# Substitutions in a nanobody against a SocA-like Panacea domain protein

Target, an antitoxin SocA-like Panacea domain-containing protein from Hymenobacteraceae: MNTAFFDYEKAMQALLYVVSELKAPTLHQAFKALYFAEQDYLGNYGNTMLGDTFIKMEAGPVPSRIYHLVQMADGRYNGNWLGTLGIQYAKQNIEVIQGKRLSALVAPDLDYLAGTEKDCLDKAIAFCRNRSFADLKSLSHDAAWDAADMNREMDRLKIAEAGGADESALSYLGESLANNDYCSL

Starting nanobody (sequential numbering): QVQLQESGGGLVQAGDSLRLSCTTSGSIFRIYDMGWFRQAPGEEREFGASISSLGRTNYADSVKGRFTISRDNAKNTVYLQMNSLKAEDTAVYYCAAILTLRGLPGDAEYYWGQGTQVTVSS

The two are predicted to dock like this:
Amino acid sequence: MNTAFFDYEKAMQALLYVVSELKAPTLHQAFKALYFAEQDYLGNYGNTMLGDTFIKMEAGPVPSRIYHLVQMADGRYNGNWLGTLGIQYAKQNIEVIQGKRLSALVAPDLDYLAGTEKDCLDKAIAFCRNRSFADLKSLSHDAAWDAADMNREMDRLKIAEAGGADESALSYLGESLANNDYCSL
Amino acid sequence: QVQLQESGGGLVQAGDSLRLSCTTSGSIFRIYDMGWFRQAPGEEREFGASISSLGRTNYADSVKGRFTISRDNAKNTVYLQMNSLKAEDTAVYYCAAILTLRGLPGDAEYYWGQGTQVTVSS
């Protein structure tokens, strides 16, 4: 269950869409919306929407590379993944307010998102808008979160299953994810 | 917030058919599962039929084979086709928009219409 190619521009547009619709959400709220949208997409459409890895953390799942983009925008990223151009890109698109909230600096470009991906995001946004930190934490501590080790990658098949995917959907998803790994260069 | 308006209720005779409609506004129809519930006088509201955002249907045993739920995303409308109506189908029928990520009832938020009366005389 390794990586599909990570399209950081698409991931940024998904994040900007969530942040714009939730109107300056906390990092936690934004990341839980992304998690629930990914979970929904994995189960209903049989592939990863974001291409990111979700990490088990105490307050729930966190999208690893999307979090790196947020850290770049905040001036707190210590790696070299996208270089100085990647840091400049992040700072031009999203702002971290007081280390806690996210504000979109540009409107999301929805041309990066398929209709089915936007549907999953819209549903997750609606779901998260009306829920507290404690509710979102509790709801995101699903069977996939339970099965992972703290601070380690969560399994995408388990994420889909925790979101209600049936046996047929899981079989299709497993095949799609295996094909992604085979075709990665 | 999503708003729901039912229509199509009325007085019919046993064996007749009736089609209920429920139109949504104030939110994105496509993200909701939709349901029809009913409540007879002096009874609790009970499940009748549901259709998921992706078109999967579910029916209470009492209406299977007689009722058909469908949705038209372009018209923001869910329908309940009720065939072979019986006196025991007499109730107020409520449309529900259901927001859930897990498909589990405990996680769902329910939004209700005002209801439409269906009366089946013998």
């Amino acid at each position: 269950m390794n990586t599909a190619f990570f399209d950081y521009e698409k991931a940024m547009q998904a994040l900007l869409y969530v942040v714009s619709e939730l109107k300056a959400p906390t990092l936690h709220q934004a990341f839980k919306a992304l998690y629930f949208a990914e979970q929904d997409y994995l189960g209903n459409y049989g592939n990863t929407m974001l291409g990111d890895t979700f990490i088990k953390m105490e307050a729930g799942p966190v999208p690893s590379r999307i979090y790196h983009l947020v850290q770049m925008a905040d001036g707190r990223y210590n790696g070299n993944w996208l270089g100085t151009l990647g840091i400049q890109y992040a700072k031009q698109n999203i702002e971290v307010i007081q280390g806690k909230r996210l504000s979109a600096l540009v409107a999301p470009d929805l041309d990066y998102l398929a209709g089915t991906e936007k549907d999953c995001l819209d549903k997750a946004i609606a779901f998260c808008r009306n829920r507290s930190f404690a509710d979102l934490k509790s709801l995101s501590h699903d069977a996939a979160w339970d099965a992972a080790d703290m601070n380690r990658e969560m399994d995408r098949l388990k994420i889909a299953e925790a979101g209600g995917a049936d046996e047929s959907a899981l079989s299709y998803l497993g095949e799609s994810l295996a094909n992604n790994d085979y075709c990665s260069l | 917030q999503v708003q729901l308006q039912e229509s199509g209720g009325g007085l019919v005779q046993a064996g007749d058919s009736l089609r209920l409609s429920c139109t949504t506004s104030g939110s994105i129809f496509r993200i909701y599962d939709m349901g029809w519930f009913r409540q007879a006088p002096g009874e609790e509201r009970e499940f009748g039929a549901s259709i998921s955002s992706l078109g999967r249907t579910n029916y209470a045993d009492s209406v299977k084979g007689r009722f058909t739920i469908s949705r038209d995303n372009a018209k923001n409308t869910v329908y309940l086709q009720m065939n072979s109506l019986k006196a025991e189908d007499t109730a107020v029928y409520y449309c529900a928009a259901i927001l859930t990520l897990r498909g589990l009832p405990g996680d769902a938020e329910y939004y209700w219409g005002q209801g439409t009366q269906v009366t089946v005389s013998s």

Every structure and binding verdict here came from computational prediction, not from measurement.

## L99→Y

The starting nanobody was the first parent, the best design so far against which a mutant was compared. Its L99, in CDR3, rested on the target's A126. What L99→Y did to predicted binding was weaken it greatly. No reliable complex emerged, perhaps because the rigid ring was too bulky for the space beside that helix.

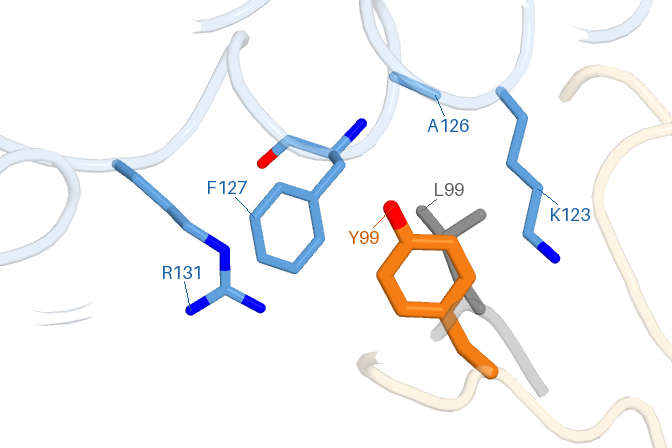
L99→Y near target K123, A126, F127 and R131, with the old side chain gray, the new one orange and target residues blue. Each close-up shows one of several predicted models, with close polar atoms joined by dashes; the text counts only contacts that most of the models share.

## L99→F and D107→R

This mutant changed both L99, over target A126, and CDR3's D107, which made a backbone hydrogen bond to target R131. The pair was evaluated for predicted binding, and the call was strongly unfavorable, with no dependable pose. Another ring at 99 or a positive charge near R131 could have been responsible, but their effects were not separated.

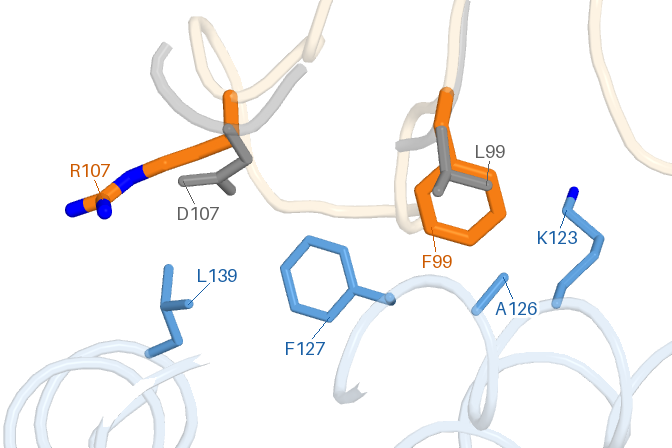
L99→F and D107→R with target K123, A126, F127 and L139.

## D107→T

Here the nanobody's D107, backbone-bonded to target R131, was replaced alone. In this binder, D107→T did not appreciably alter predicted binding, and the parent stayed. Threonine kept the bond and leaned on target F127 and L139, while nanobody L54 lost contact with target N44. The negative charge at 107 therefore seemed dispensable.

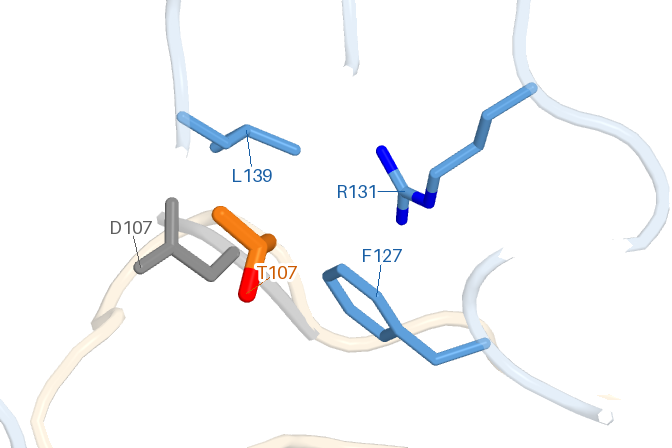
D107→T beside target F127, R131 and L139.

## T100→I

CDR3's T100 formed a backbone hydrogen bond with the target's K123. The modelled effect of T100→I was to weaken binding, and the pose became uncertain. A backbone bond does not call for a particular side chain, so the larger isoleucine may instead have disturbed the loop's shape.

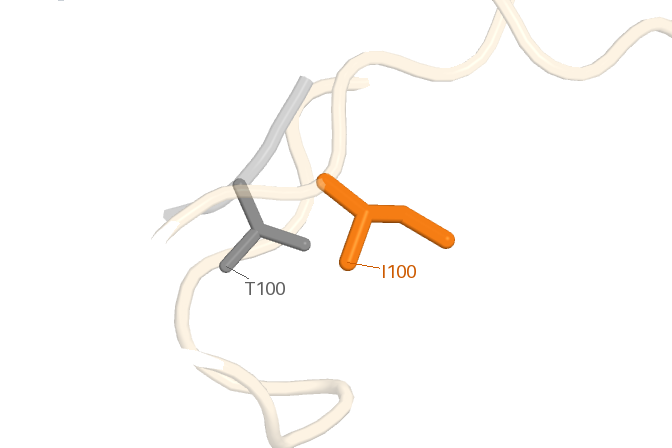
T100→I, with no target residue near enough to draw.

## E109→Q

The nanobody's E109, in CDR3, formed a salt bridge with target R131. The computed verdict on E109→Q was neutral, so it was not adopted. Glutamine lay against R131 without the charge pairing, and nanobody L99 gained contact with target K123 and F127. Either the bridge contributed little, or the added packing may have offset its loss.

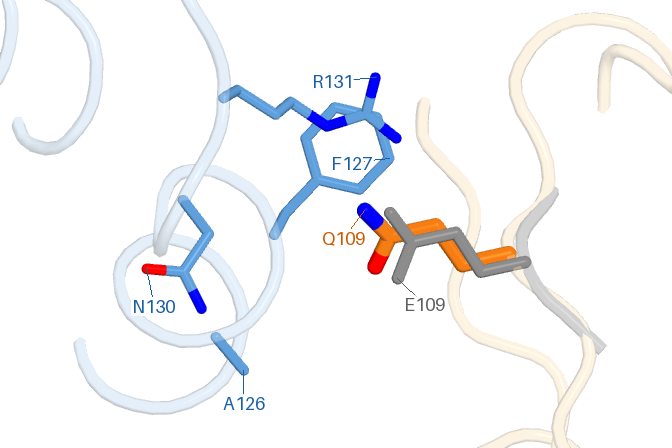
E109→Q with target A126, F127, N130 and R131.

## I31→P

In CDR1, I31 lay against D122 and K123 on a target helix. I31→P sharply reduced predicted binding and left no trustworthy pose. Proline shortens the side chain's reach and restricts the backbone, and either could have unseated the loop.

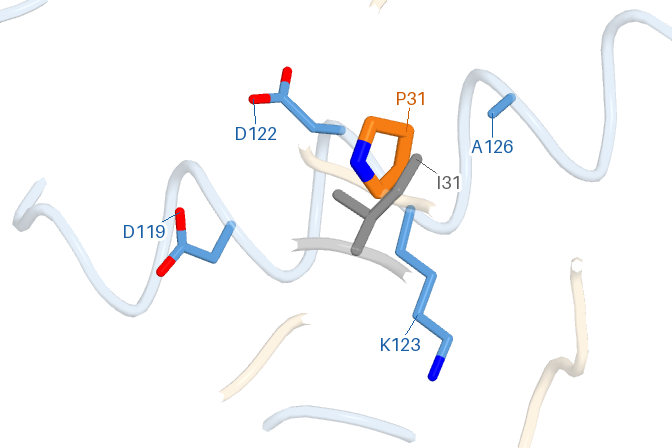
I31→P near target D119, D122, K123 and A126.

## I31→Y

The same isoleucine, against target D122 and K123, next became an aromatic residue. What I31→Y did was weaken expected binding severely. The mutant could not be placed with confidence, possibly because a broad ring fitted poorly where a compact side chain had sat.

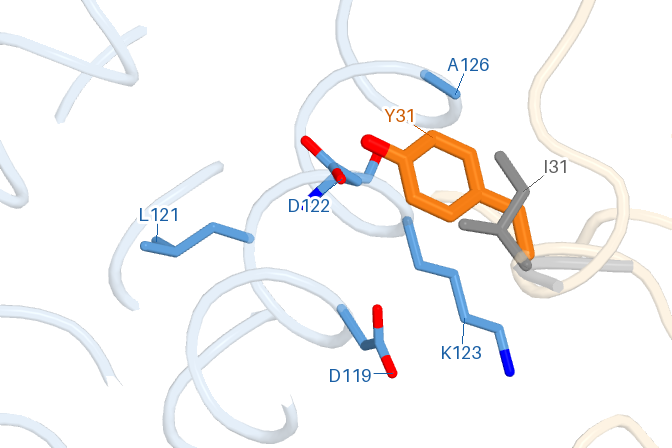
I31→Y laid onto the parent's pose, near target D119, D122, K123 and A126.

## I31→Q

Glutamine put a polar side chain at the nanobody's contact with target D122 and K123. For predicted binding, the call on I31→Q was strongly unfavorable, again without a settled pose. Even charged residues have nonpolar carbons to pack against, and the three substitutions together suggested that isoleucine's shape and hydrophobicity suited this surface.

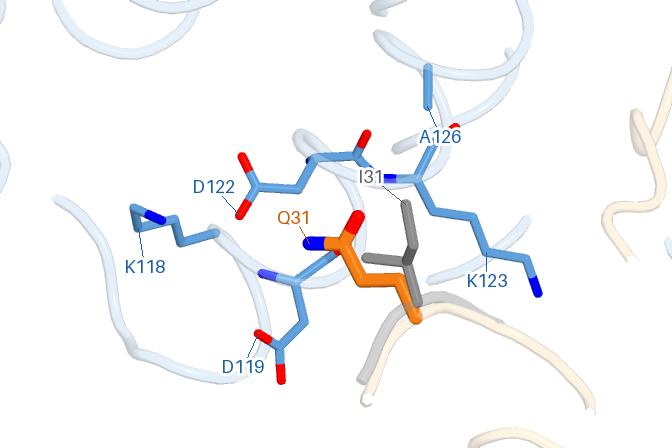
I31→Q laid onto the parent's pose, near target K118, D119, D122 and K123.

## R102→Y

CDR3's R102 donated a hydrogen bond to the backbone of target L139. In this binder, R102→Y greatly reduced modelled binding, and no convincing complex formed. Tyrosine probably could not reproduce the flexible reach with which arginine met that backbone.

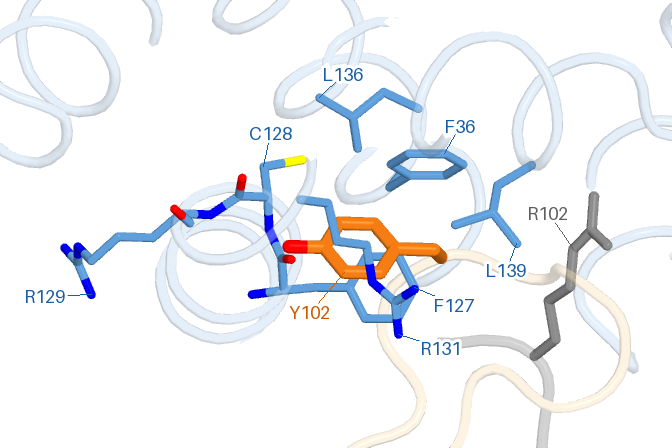
R102→Y laid onto the parent's pose, near target F36, F127, R131 and L139.

## Y111→D

Y111, at the end of CDR3, only grazed the target's N130. The predicted effect of Y111→D was weaker binding, with an uncertain pose. So faint a contact did not explain the result, although the ring may have supported the nanobody's own loop.

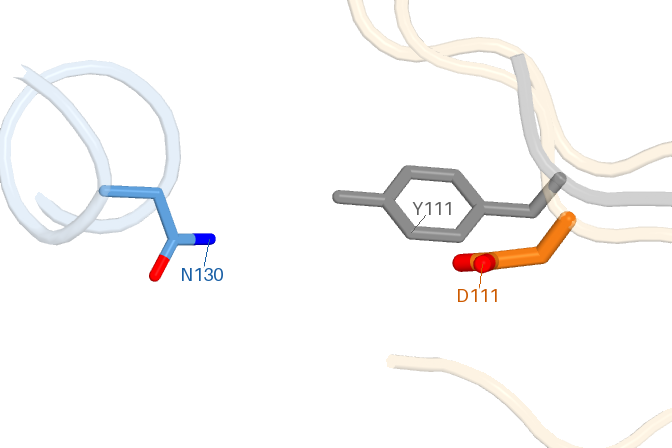
Y111→D beside target N130.

## S53→R and L101→F

CDR2's S53 just brushed target K123, while CDR3's L101 nestled among target F36, K123, A124 and F127. The two substitutions were evaluated together, and the predicted effect on binding was favorable. This mutant became the parent.

R53 formed a salt bridge with target D40, hydrogen-bonded to Y45 and lay against K123 despite their like charges. F101 kept leucine's partners and also reached D40, while nanobody L99 gained contact with K123. A new charge pair and fuller packing in an aromatic pocket were both plausible causes, but neither substitution was tested alone.

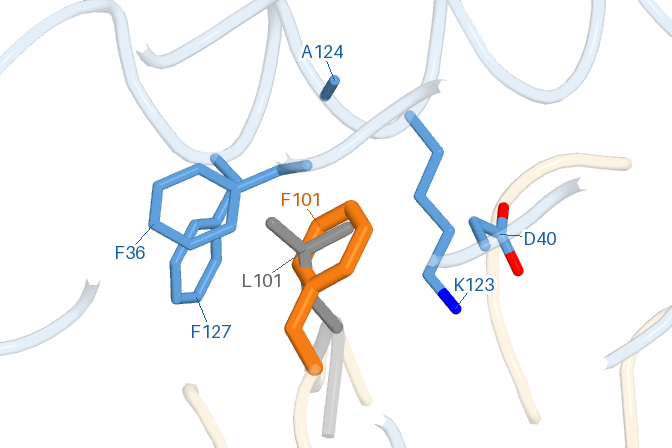
L101→F among target F36, D40, K123, A124 and F127.

## T100→E

In the new parent, T100 still made its backbone hydrogen bond to target K123. T100→E reduced predicted binding. The bond persisted and glutamate gained no salt bridge, so the contacts did not explain the decline. As with isoleucine, a larger side chain may have suited the loop poorly.

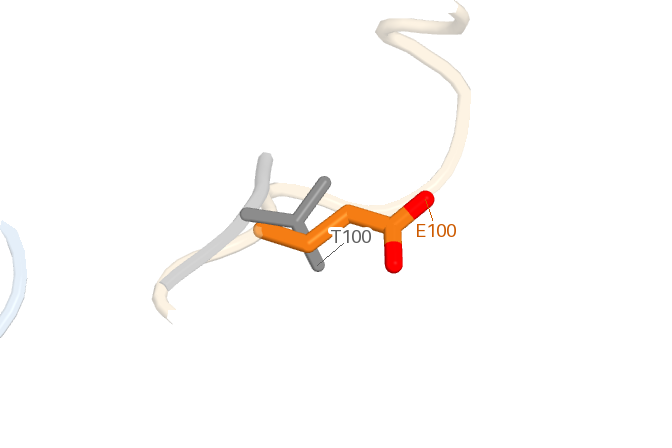
T100→E, with no target residue close enough to show.

## I28→M and R102→Y

CDR1's I28 rested on target D122, and the nanobody's R102 now only skimmed target L139, A162, G163 and G164. What the pair did to computed binding was weaken it greatly, leaving no credible pose. R102→Y had been damaging alone in the earlier parent and may have been enough here, so the effect of I28→M remained unknown.

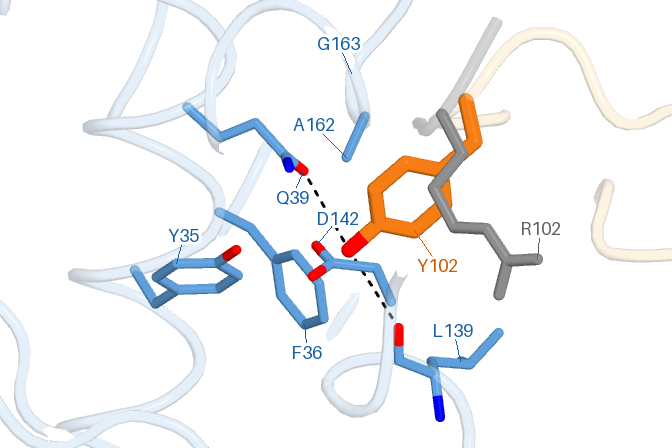
R102→Y near target Y35, F36, L139, A162 and G163.

## D107→H

In this parent, the nanobody's D107 sat against target L139. The call on D107→H was favorable for predicted binding, and it was carried forward.

Histidine kept the L139 contact and made a backbone hydrogen bond to target R131. Nanobody G103 gained a backbone-to-backbone bond with target G163, and nanobody L104 reached L139, although L99 left target K123. Since threonine had been neutral in the earlier parent, removing the charge seemed insufficient. The ring may have helped seat the whole loop.

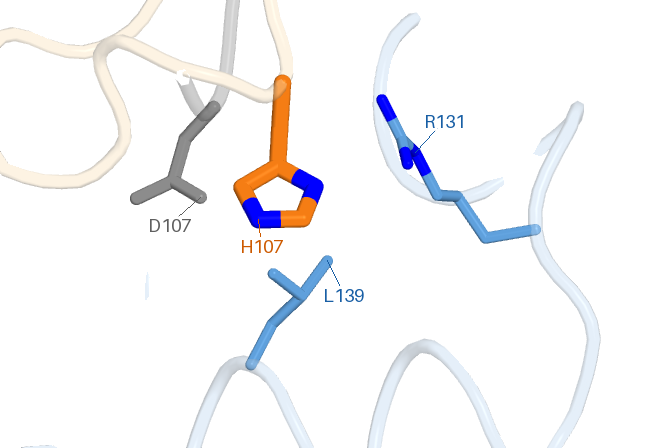
D107→H beside target R131 and L139.

## T100→G

This substitution removed the side chain of nanobody T100, still backbone-bonded to target K123. In this binder, T100→G boosted predicted binding and gave the next parent. The bond remained and nanobody L99 lost contact with target F127, so no added contact explained the gain. With both larger residues having fared worse, glycine's small size or backbone freedom may have relieved strain in CDR3.

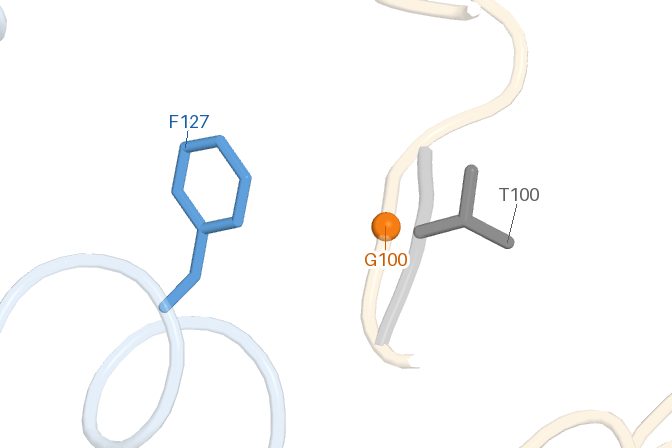
T100→G near target F127.

## L104→A

CDR3's L104 lay in a hydrophobic patch formed by target F36, F127 and L139. What L104→A did to modelled binding was weaken it greatly. Alanine held no lasting contact with the target, probably because its methyl group was too short to reach the patch.

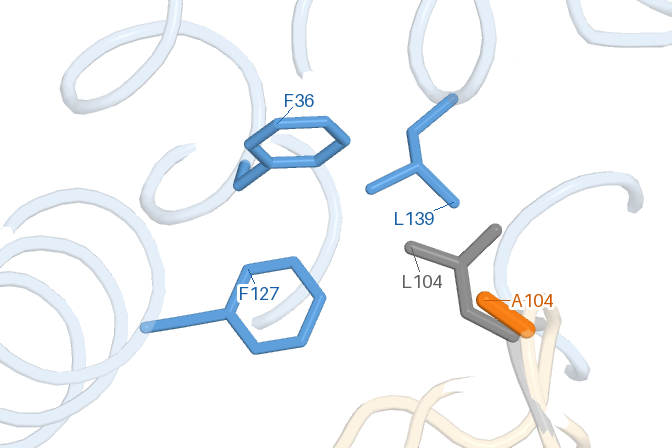
L104→A with target F36, F127 and L139.

## F101→T

The nanobody's F101 filled the pocket lined by target F36, D40, K123, A124 and F127. The predicted verdict on F101→T was strongly unfavorable, and no reliable pose remained. Both leucine and phenylalanine had occupied this site, suggesting that threonine was too small and polar for it.

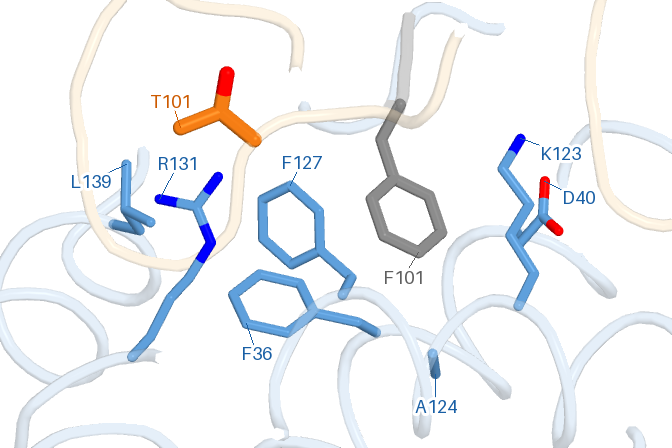
F101→T laid onto the parent's pose, among target F36, D40, K123, A124 and F127.

## L104→V

Valine kept a branched hydrophobic side chain where nanobody L104 met target F36, F127 and L139. L104→V sharply reduced expected binding, and the parent stayed. Valine touched L139 but neither aromatic ring. Together with alanine, it suggested that this position needed length as well as hydrophobicity.

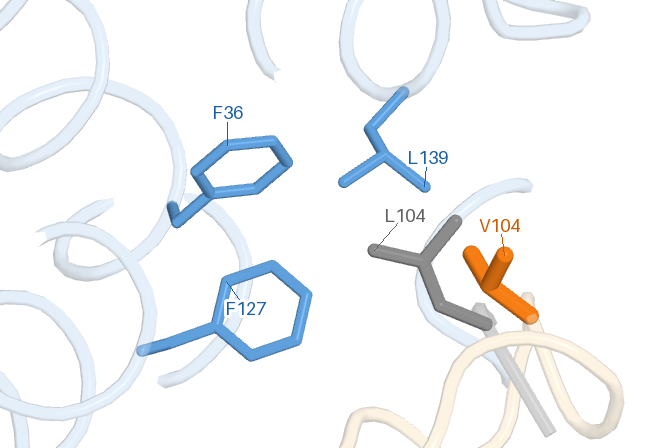
L104→V with target F36, F127 and L139.

## The resulting design and the target's preferences

The best design carried S53→R, T100→G, L101→F and D107→H. It was predicted to bind far better than the starting nanobody, with a confidently modelled interface.

Final sequence: QVQLQESGGGLVQAGDSLRLSCTTSGSIFRIYDMGWFRQAPGEEREFGASISRLGRTNYADSVKGRFTISRDNAKNTVYLQMNSLKAEDTAVYYCAAILGFRGLPGHAEYYWGQGTQVTVSS

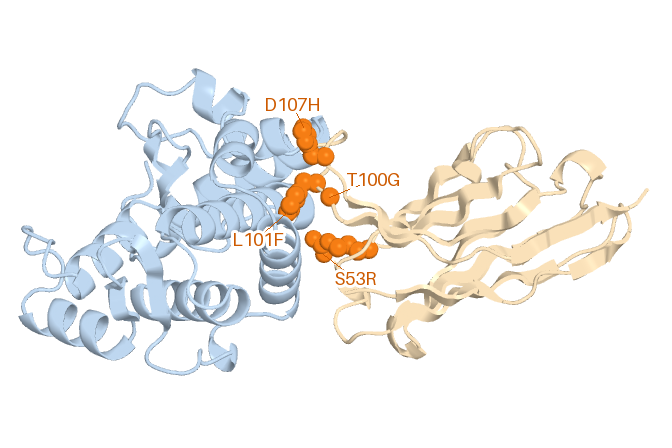
The final complex, with the target pale blue, the nanobody pale orange and side chains that differ from the start as orange spheres.

The predictions favored substantial hydrophobic side chains on the target's patch around F36 and F127, supplied by nanobody F101 and L104. Around these, they favored glycine at 100, backbone-bonded to target K123, and histidine at 107, against target L139 and R131. They also favored keeping R102, which finally hydrogen-bonded to target N44.

Along the neighboring target helix, the preference was for aliphatic packing, with nanobody I31 on D122 and K123, and L99 on A126. Nanobody R53 paired with target D40, though its benefit was seen only together with F101. The salt bridge from nanobody E109 to target R131 appeared optional.

In the nanobody, the predictions argued against shortening 101 or 104, enlarging 100, placing tyrosine at 31, 99 or 102, putting proline or glutamine at 31, and exchanging Y111 for aspartate.